# What a Nanobody Needs Against a DUF3783 Protein from Anaerocolumna

The target is a DUF3783 domain-containing protein from the bacterium Anaerocolumna, and the sequence used here may be only one domain of it. The binder, a nanobody, covers a patch built from two loops and a helix. One loop offers the greasy side chains of Met51 and Ile54, with Lys49, Ser52 and Asp56 close by. The other presents the aromatic ring of Phe105 near the acidic Asp101. Glu110, on the helix, adds another negative charge, and Leu39 lies at the edge. The patch is therefore partly oily and partly acidic.

No laboratory measurements were used: the structures and the effects on binding described here are all computational predictions.

Target sequence: MKETIVLFNIPVREKRLKIGKALLPLGIAVKAADKKDYLQSIDYLAGYKDMSGIKDIYDGSELEGEMIVMAGLSGAKMETVLTALKKAGVQKTCLKAVLTDTNRFWTAPELYEELIKEYNKMNEQP

Starting nanobody sequence: DVQLQESGGGLVQAGGSLRLSCAASGSSVDDGVIGWWRQAPGKEREFVARIAPPPGPLLADSVKGRFTISIDSAENTLALQMNRLKPEDTAVYYCFAGKEDEYWGQGTQVTVSS

Modelled complex:
């Protein structure tokens, strides 16, 4: 699978460009998902599917925060990417996920909601 | 090993209704993404409807208001209620499950005559 980073709800163009420049030397594809495409599965947005996607336009709300999905990266390369993202200004409040066999068919709103549930569980522990 | 079996297709006049059913084995219909795609002759397979976690079911614009998708957890089945059918709804309808992989049923033919 092609090494790919998919960006969700990172509206500041300069930040998206900074991320792209930071990842360019690593040979990693960077894709910025558009809210209108949030009916598509995550793996479709990562460029992993050949078939036509869903033709309808997502007209719901944008995600509540930033999200980045990392696809096709080795463990070592993932650590390098996380460091590069931090240097490019991606904060800890940006939710990050690895594309898995479990979540690849989900939409971005579905994945975001799951990540938020995990985040909230961790912060509710004394 | 997930297996999907569709039923309920057939010939119906325009304006009529059909209810498709998809029986799942090897996985729960409550787990993962499950839905319907269709393929008319000479065309690519197209999305019809799916059940997903919030914000709830998703339907293609072309079928909104006419089709309803639902799960029967007790029977482990997925249903597609198709009302006010049009000739352009004529297609083979496939049950789809997105779990650890893509799973597809064999398809059921729906033919809508004018």

## The starting interface

In the starting model, all three of the binder's variable loops (CDRs) took part. Val33 in CDR1 and Phe96 in CDR3 packed against the target's Phe105. In CDR2, Arg50 formed a salt bridge with Glu110, while Leu58 rested on Leu39. Glu102 in CDR3 paired with Lys49. Framework residues helped too: Trp37 packed on Met51 and Ile54, Phe47 packed on Ile54, and Asp61 made a backbone hydrogen bond to Asp56.

Mutations were then tried in rounds, each made on the best design so far. A change was kept only if the new design was predicted to be better.

## CDR3 at Phe105, and the arginine of CDR2

The first round tested p.Lys99Thr, in CDR3. It likely made a poorer binder than the best design so far. Lys99 had only grazed the target's Asp101 and Phe105, and with threonine the model found no reliable way to dock the binder. One plausible reason is charge: lysine is positive and suits a neighborhood containing Asp101, while threonine is neutral.

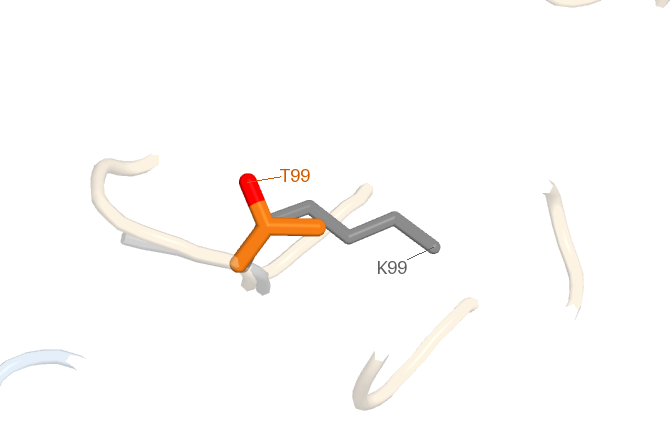
Close-up of p.Lys99Thr in the binder, with the old side chain in gray and the new one in orange; no target residue is close enough to be drawn in blue. Each close-up shows one of several predicted models, with close polar atoms joined by dashes; the description keeps to bonds found in a majority of the models.

The second round combined p.Arg50Asp and p.Pro54Tyr in CDR2 with p.Phe96Asp and p.Gly98Leu in CDR3. The predicted effect of the four on binding was strongly negative, and no dependable complex emerged. Arg50 had been paired with Glu110, and Phe96 had packed on Phe105. Pro54 and Gly98 had made only light contacts. Putting a negative aspartate in place of the arginine that faced Glu110 probably hurt, though the round cannot divide the blame among its four mutations.

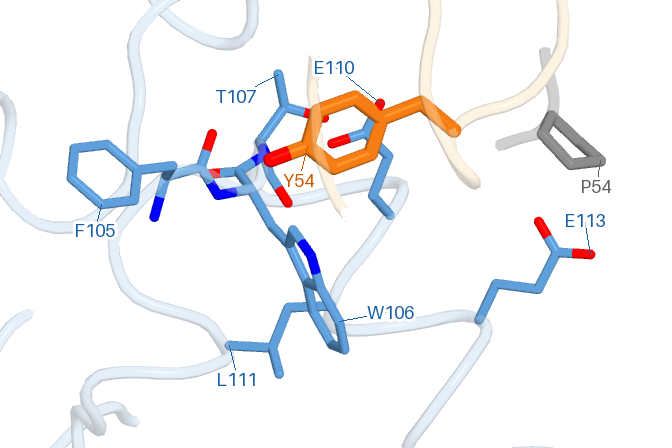
Close-up of p.Pro54Tyr, with the variant laid onto the earlier design's pose, near the target's Trp106, Glu110 and Glu113.

Next came p.Phe96Leu alone. Carrying it, the binder was predicted to be badly impaired in binding relative to the best design so far. The original phenylalanine packed on the target's Phe105, but the leucine variant gave no trustworthy docked arrangement. Leucine is greasy but not aromatic, so the loss of a ring facing another ring is a likely cause.

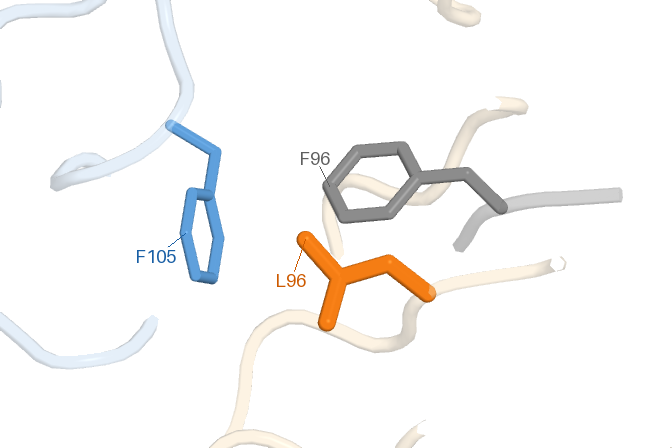
Close-up of p.Phe96Leu beside the target's Phe105.

The following round joined p.Arg50Lys in CDR2 to p.Gly98Thr and p.Asp101Glu in CDR3. The set likely made a far poorer binder than the best design so far, again without a credible pose. Before the change, Arg50 held its salt bridge to Glu110, while the binder's Gly98 and Asp101 lightly touched Phe105. Lysine keeps the positive charge of arginine, so charge alone does not account for the result, and the three mutations were not separated.

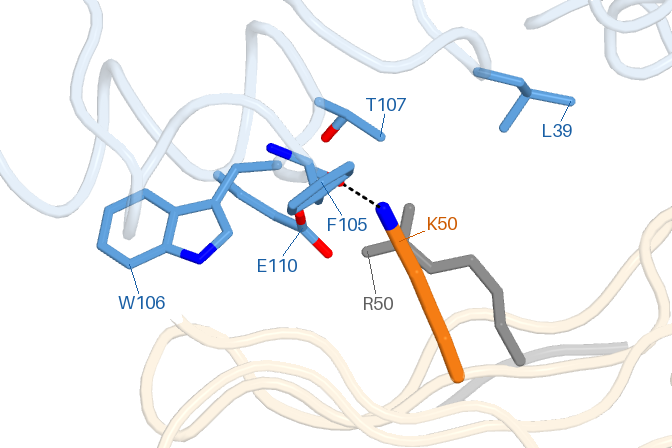
Close-up of p.Arg50Lys near the target's Phe105, Trp106 and Glu110.

CDR3 position 96 then returned with p.Phe96Tyr. The predicted effect on binding was positive, and tyrosine was carried forward. The contacts do not obviously explain this: Tyr96 touched Lys49 and Phe105 more lightly than Phe96 had packed on Phe105, although Pro55 in CDR2 now packed on Glu110. Tyrosine does keep the aromatic ring that leucine lacked, and its polar hydroxyl may sit more comfortably at a partly exposed edge.

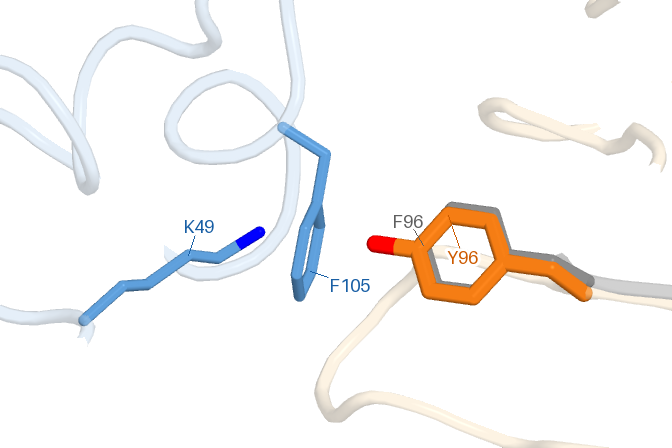
Close-up of p.Phe96Tyr by the target's Lys49 and Phe105.

## The CDR2 edge near Leu39

At the far end of CDR2, the next mutation was p.Leu58Arg. Carrying it, the binder was predicted to be severely impaired in binding relative to the best design so far. Leu58 had packed on the target's Leu39, one oily side chain against another. With arginine, no convincing complex was modelled, probably because a charged group is a poor replacement at a greasy contact.

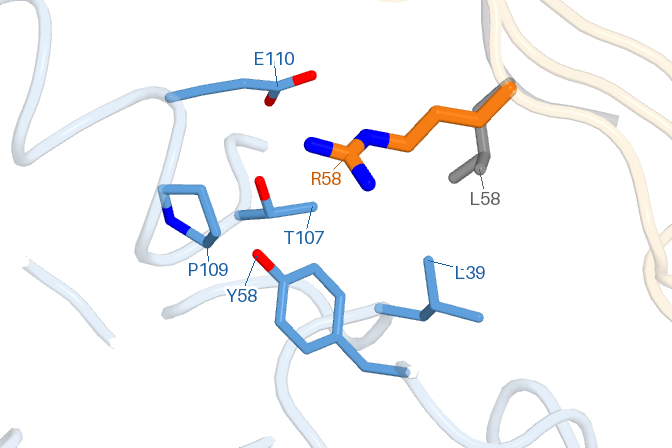
Close-up of p.Leu58Arg near the target's Leu39, Tyr58 and Glu110.

## Three loops around Met51, Phe105 and Trp106

The next round changed all three loops at once: p.Val33Ala in CDR1, p.Pro53Lys in CDR2 and p.Glu102Asp in CDR3. Together they likely made a far better binder than the best design so far, and all three were kept. Ala33 still packed on Phe105, and Asp102 still paired with Lys49. Lys53, like Pro53 before it, had no steady contact with the target. Elsewhere, Pro54 gained packing and a backbone hydrogen bond to Trp106, and Tyr96 now packed on Met51, while Leu58 lost its packing on Leu39. The smaller side chains at 33 and 102 may have let the loops settle closer, but no single mutation can claim the gain.

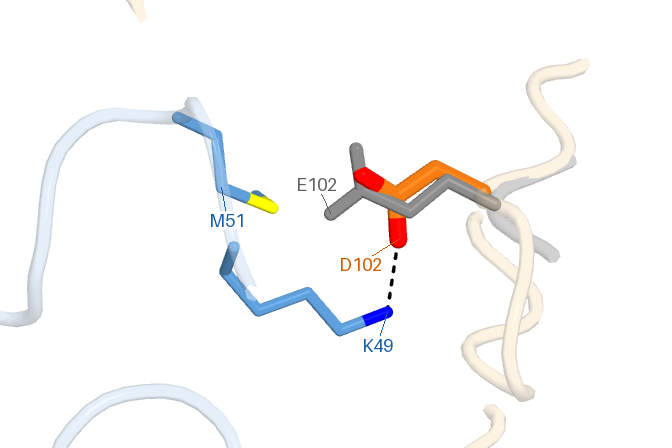
Close-up of p.Glu102Asp, with the old binder laid onto the new pose, near the target's Lys49 and Met51.

Then came p.Ala52Ile and p.Lys53Pro in CDR2 with p.Glu100Lys in CDR3. Their predicted effect on binding was neutral, so the best design so far stayed in place. Ile52 reached both Phe105 and Trp106, where Ala52 had packed only on Phe105, and the framework's Trp37 gained packing on Ser52. Against that, Pro54 lost its contacts with Trp106, and Lys100 kept only a light touch on Arg104. A larger oily side chain at 52 seems to suit the aromatic pair, but its benefit may have been offset by the losses.

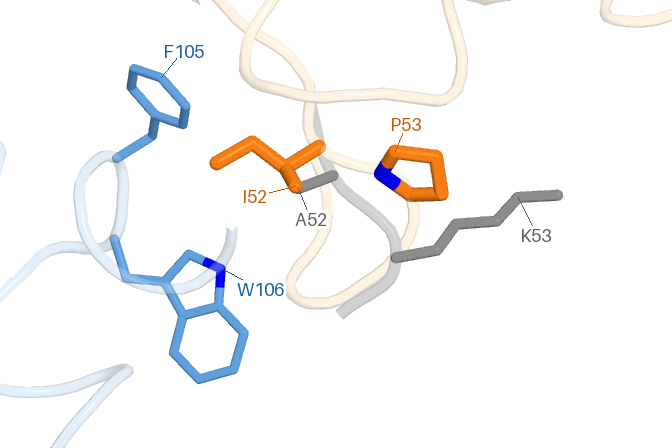
Close-up of p.Ala52Ile and p.Lys53Pro near the target's Phe105 and Trp106.

A related round again used p.Ala52Ile and p.Glu100Lys, this time with p.Ile34Val in CDR1 and p.Asp102Arg in CDR3; Lys53 was left alone. Carrying these four, the binder was predicted to be improved in binding over the best design so far, and they were all adopted. Ile52 again packed on Phe105 and Trp106, and Pro54 again lost its contacts with Trp106. Lys100 formed a backbone hydrogen bond to Arg104. The striking change was Arg102, which formed salt bridges with Asp43 and Asp50 and packed on Met51 and Phe105, despite sitting near the like-charged Arg104. Its positive charge among acidic residues is a likely contributor, though not an isolated one. Position 34 made no steady contact before or after.

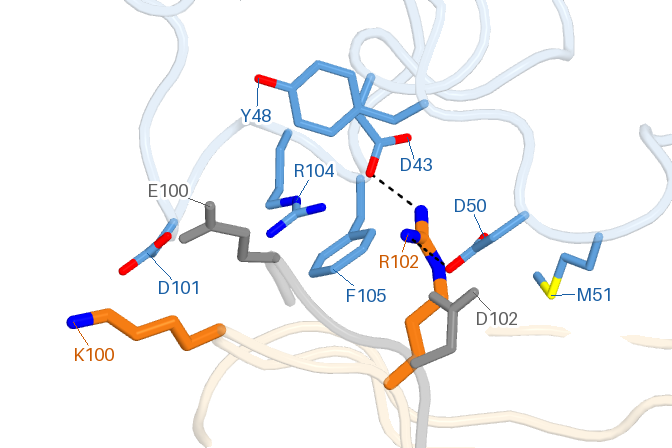
Close-up of p.Asp102Arg and p.Glu100Lys near the target's Asp43, Asp50, Arg104 and Phe105.

The next combination was p.Asp30Ser and p.Ala33Met in CDR1 with p.Lys100Tyr and p.Arg102Asp in CDR3. It likely made a far poorer binder than the best design so far. Some contacts actually grew: Met33 packed on Met51 as well as Phe105, Tyr100 engaged Asp101, and backbone hydrogen bonds appeared from Pro54 to Trp106 and from Lys99 to Arg104. But the salt bridges of Arg102 vanished, leaving Asp102 near the like-charged Asp50. That reversal of charge is the clearest suspect among the four mutations. Position 30 had no steady contact either way.

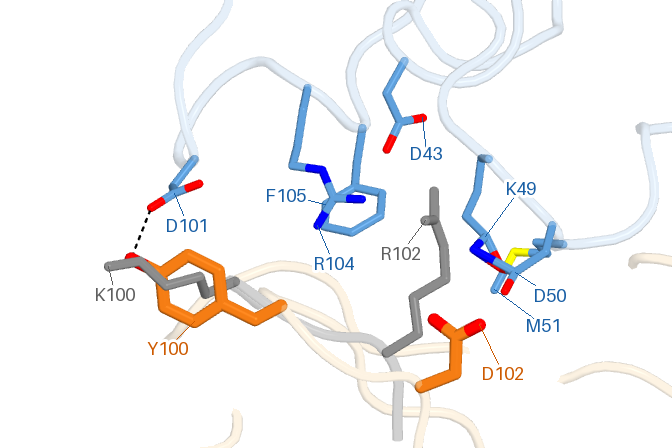
Close-up of p.Arg102Asp and p.Lys100Tyr near the target's Asp43, Asp50, Asp101 and Arg104.

## Arg50, Leu58 and the helix

Position 50 was next tested by itself, with p.Arg50Tyr. The predicted effect on binding was strongly negative. Arg50 had been doing two jobs, a salt bridge with Glu110 and a side-chain hydrogen bond to the backbone of Phe105. With tyrosine, the model reached no reliable docking. Tyrosine is large and polar but normally uncharged, so it cannot replace the salt bridge.

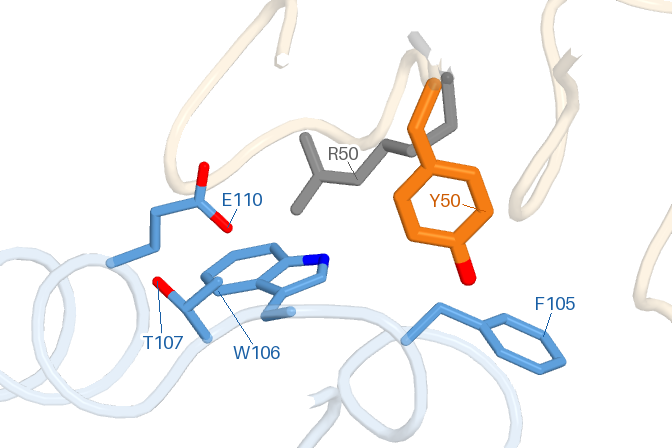
Close-up of p.Arg50Tyr, with the variant laid onto the earlier design's pose, near the target's Phe105, Trp106 and Glu110.

Two aromatic changes followed, p.Leu58Phe in CDR2 and p.Tyr96Phe in CDR3. Carrying both, the binder was predicted to be greatly impaired in binding relative to the best design so far. Phe58 packed on the target's Leu39 and Tyr58, more contact than Leu58 had made. Yet the whole binder shifted, Phe96 lost the light touch on Met51 that Tyr96 had kept, and Arg50 lost its hydrogen bond to the backbone of Phe105. The bulk of Phe58 may have pushed the binder out of place, but the pair was not separated.

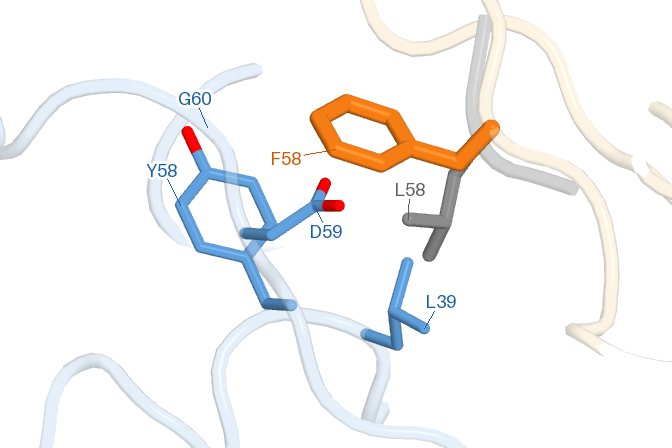
Close-up of p.Leu58Phe, with the old binder laid onto the new pose, near the target's Leu39 and Tyr58.

The next round paired p.Pro55Phe in CDR2 with p.Lys100Glu in CDR3. It likely made a better binder than the best design so far, and both mutations were carried forward. Pro55 had packed on Trp106 and Glu110; Phe55 covered both and reached Glu114 further along the helix. Glu100 preserved the backbone hydrogen bond to Arg104. Arg50 lost its hydrogen bond to the backbone of Phe105 but kept its salt bridge. The larger greasy surface of Phe55 is a reasonable explanation, although the two changes came together.

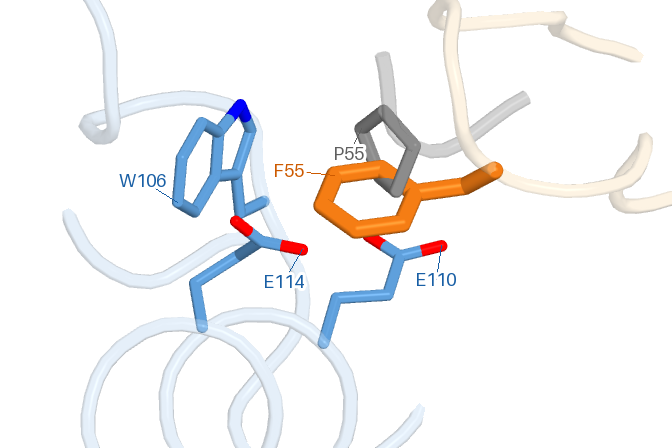
Close-up of p.Pro55Phe near the target's Trp106, Glu110 and Glu114.

## Arg102 and the CDR2 tip

The role of Arg102 was then isolated by p.Arg102Gly. Its predicted effect on binding was negative. Arg102 had paired with Asp43 and packed on Met51 and Phe105, whereas Gly102 made no steady contact. New packing by Tyr96 on Met51 and by Glu100 on Asp101 did not make up for it. Glycine has no side chain to supply either charge or packing, which fits the result.

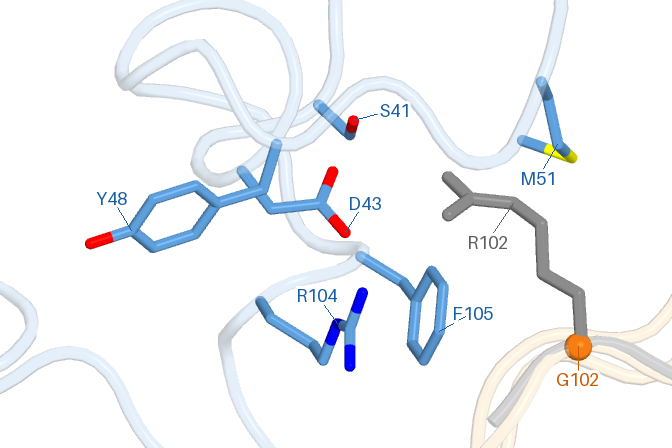
Close-up of p.Arg102Gly near the target's Asp43, Met51, Arg104 and Phe105.

CDR2 came next, with p.Arg50Trp and p.Leu58Met. Carrying them, the binder was predicted to be severely impaired in binding compared with the best design so far, with no well-defined complex. Arg50 had held Glu110, and Leu58 had lightly touched Leu39 and Ile54. Tryptophan offers bulk but no positive charge, so losing the salt bridge is a likely part of the problem; the share due to Met58 is unknown.

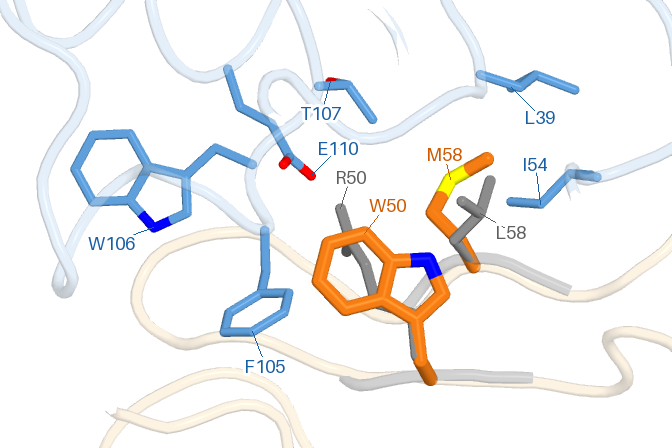
Close-up of p.Arg50Trp and p.Leu58Met, with the variant laid onto the earlier design's pose, near the target's Leu39, Ile54 and Glu110.

The following round combined p.Phe55Tyr and p.Leu58Trp in CDR2 with p.Glu100Thr in CDR3. It likely made a far poorer binder than the best design so far, and the model did not commit to a docked position. At stake were Phe55's packing on Trp106, Glu110 and Glu114, Leu58's light contacts, and the backbone hydrogen bond from Glu100 to Arg104. The much larger tryptophan at 58 may have been hard to fit, but nothing here singles it out.

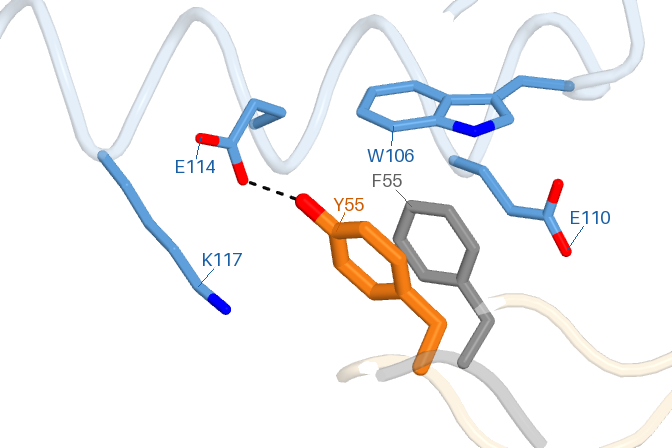
Close-up of p.Phe55Tyr near the target's Trp106, Glu110 and Glu114.

Finally, p.Phe55Leu was tried alone at the CDR2 tip. The predicted effect on binding was neutral, and phenylalanine stayed. Leu55 still packed on Trp106 and Glu110, losing only the contact with Glu114. A greasy side chain of fair size seems to be enough here, with or without a ring.

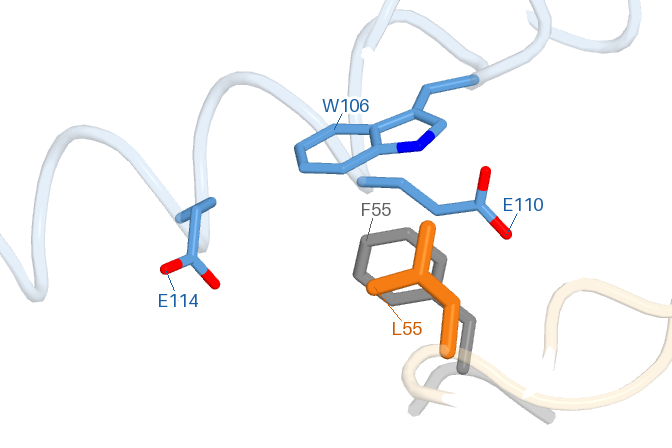
Close-up of p.Phe55Leu near the target's Trp106, Glu110 and Glu114.

## The best design overall

The best design overall was the one that gained Phe55 and Glu100. It is predicted to bind far better than the starting nanobody, and its docked pose was modelled with confidence. It differs from the start at seven positions: Ala33, Val34, Ile52, Lys53, Phe55, Tyr96 and Arg102. Glu100 is back to its original identity.

Final nanobody sequence: DVQLQESGGGLVQAGGSLRLSCAASGSSVDDGAVGWWRQAPGKEREFVARIIKPFGPLLADSVKGRFTISIDSAENTLALQMNRLKPEDTAVYYCYAGKEDRYWGQGTQVTVSS

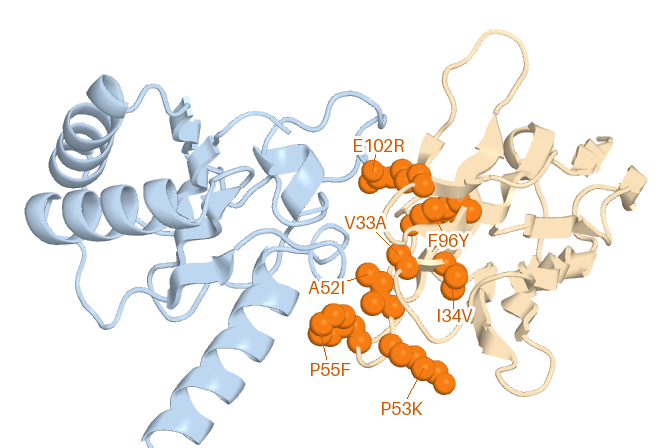
The whole final complex, with the target in pale blue, the binder in pale orange, and the side chains that differ from the start shown as orange spheres.

## What this target wants from a binder

The predictions favor a binder that places positive charge at two points and greasy surface between them. In CDR2, Arg50 looks essential: every replacement tried was predicted to be far worse, including tyrosine on its own. Its partner is Glu110, and even lysine fared badly, though only alongside other mutations. In CDR3, arginine at 102 is favored near Asp43, with Met51 and Phe105 beside it. Removing its side chain was predicted to weaken binding, and a round that swapped it for aspartate did much worse.

Around Phe105 and Trp106, the predictions favor oily side chains in CDR2. Isoleucine at 52 appeared in one neutral and one improved combination, so its support is indirect. At 55, phenylalanine and leucine were predicted to be about equal. A small alanine at 33 fits the best design, while methionine there appeared only in a failed combination.

Position 96 favors tyrosine; leucine was clearly worse, and the return to phenylalanine failed only in company with a change at 58. Leu58 is best left alone: arginine was predicted to be highly damaging, and phenylalanine, methionine and tryptophan all appeared in poor combinations. Lys99 is also worth keeping, since threonine was predicted to weaken binding. Position 100 is less clear, as both glutamate and lysine occurred in improved designs.

Above all, the predictions warn against losing positive charge opposite Glu110 and Asp43, and against counting contacts alone: some variants gained them and were still expected to bind worse.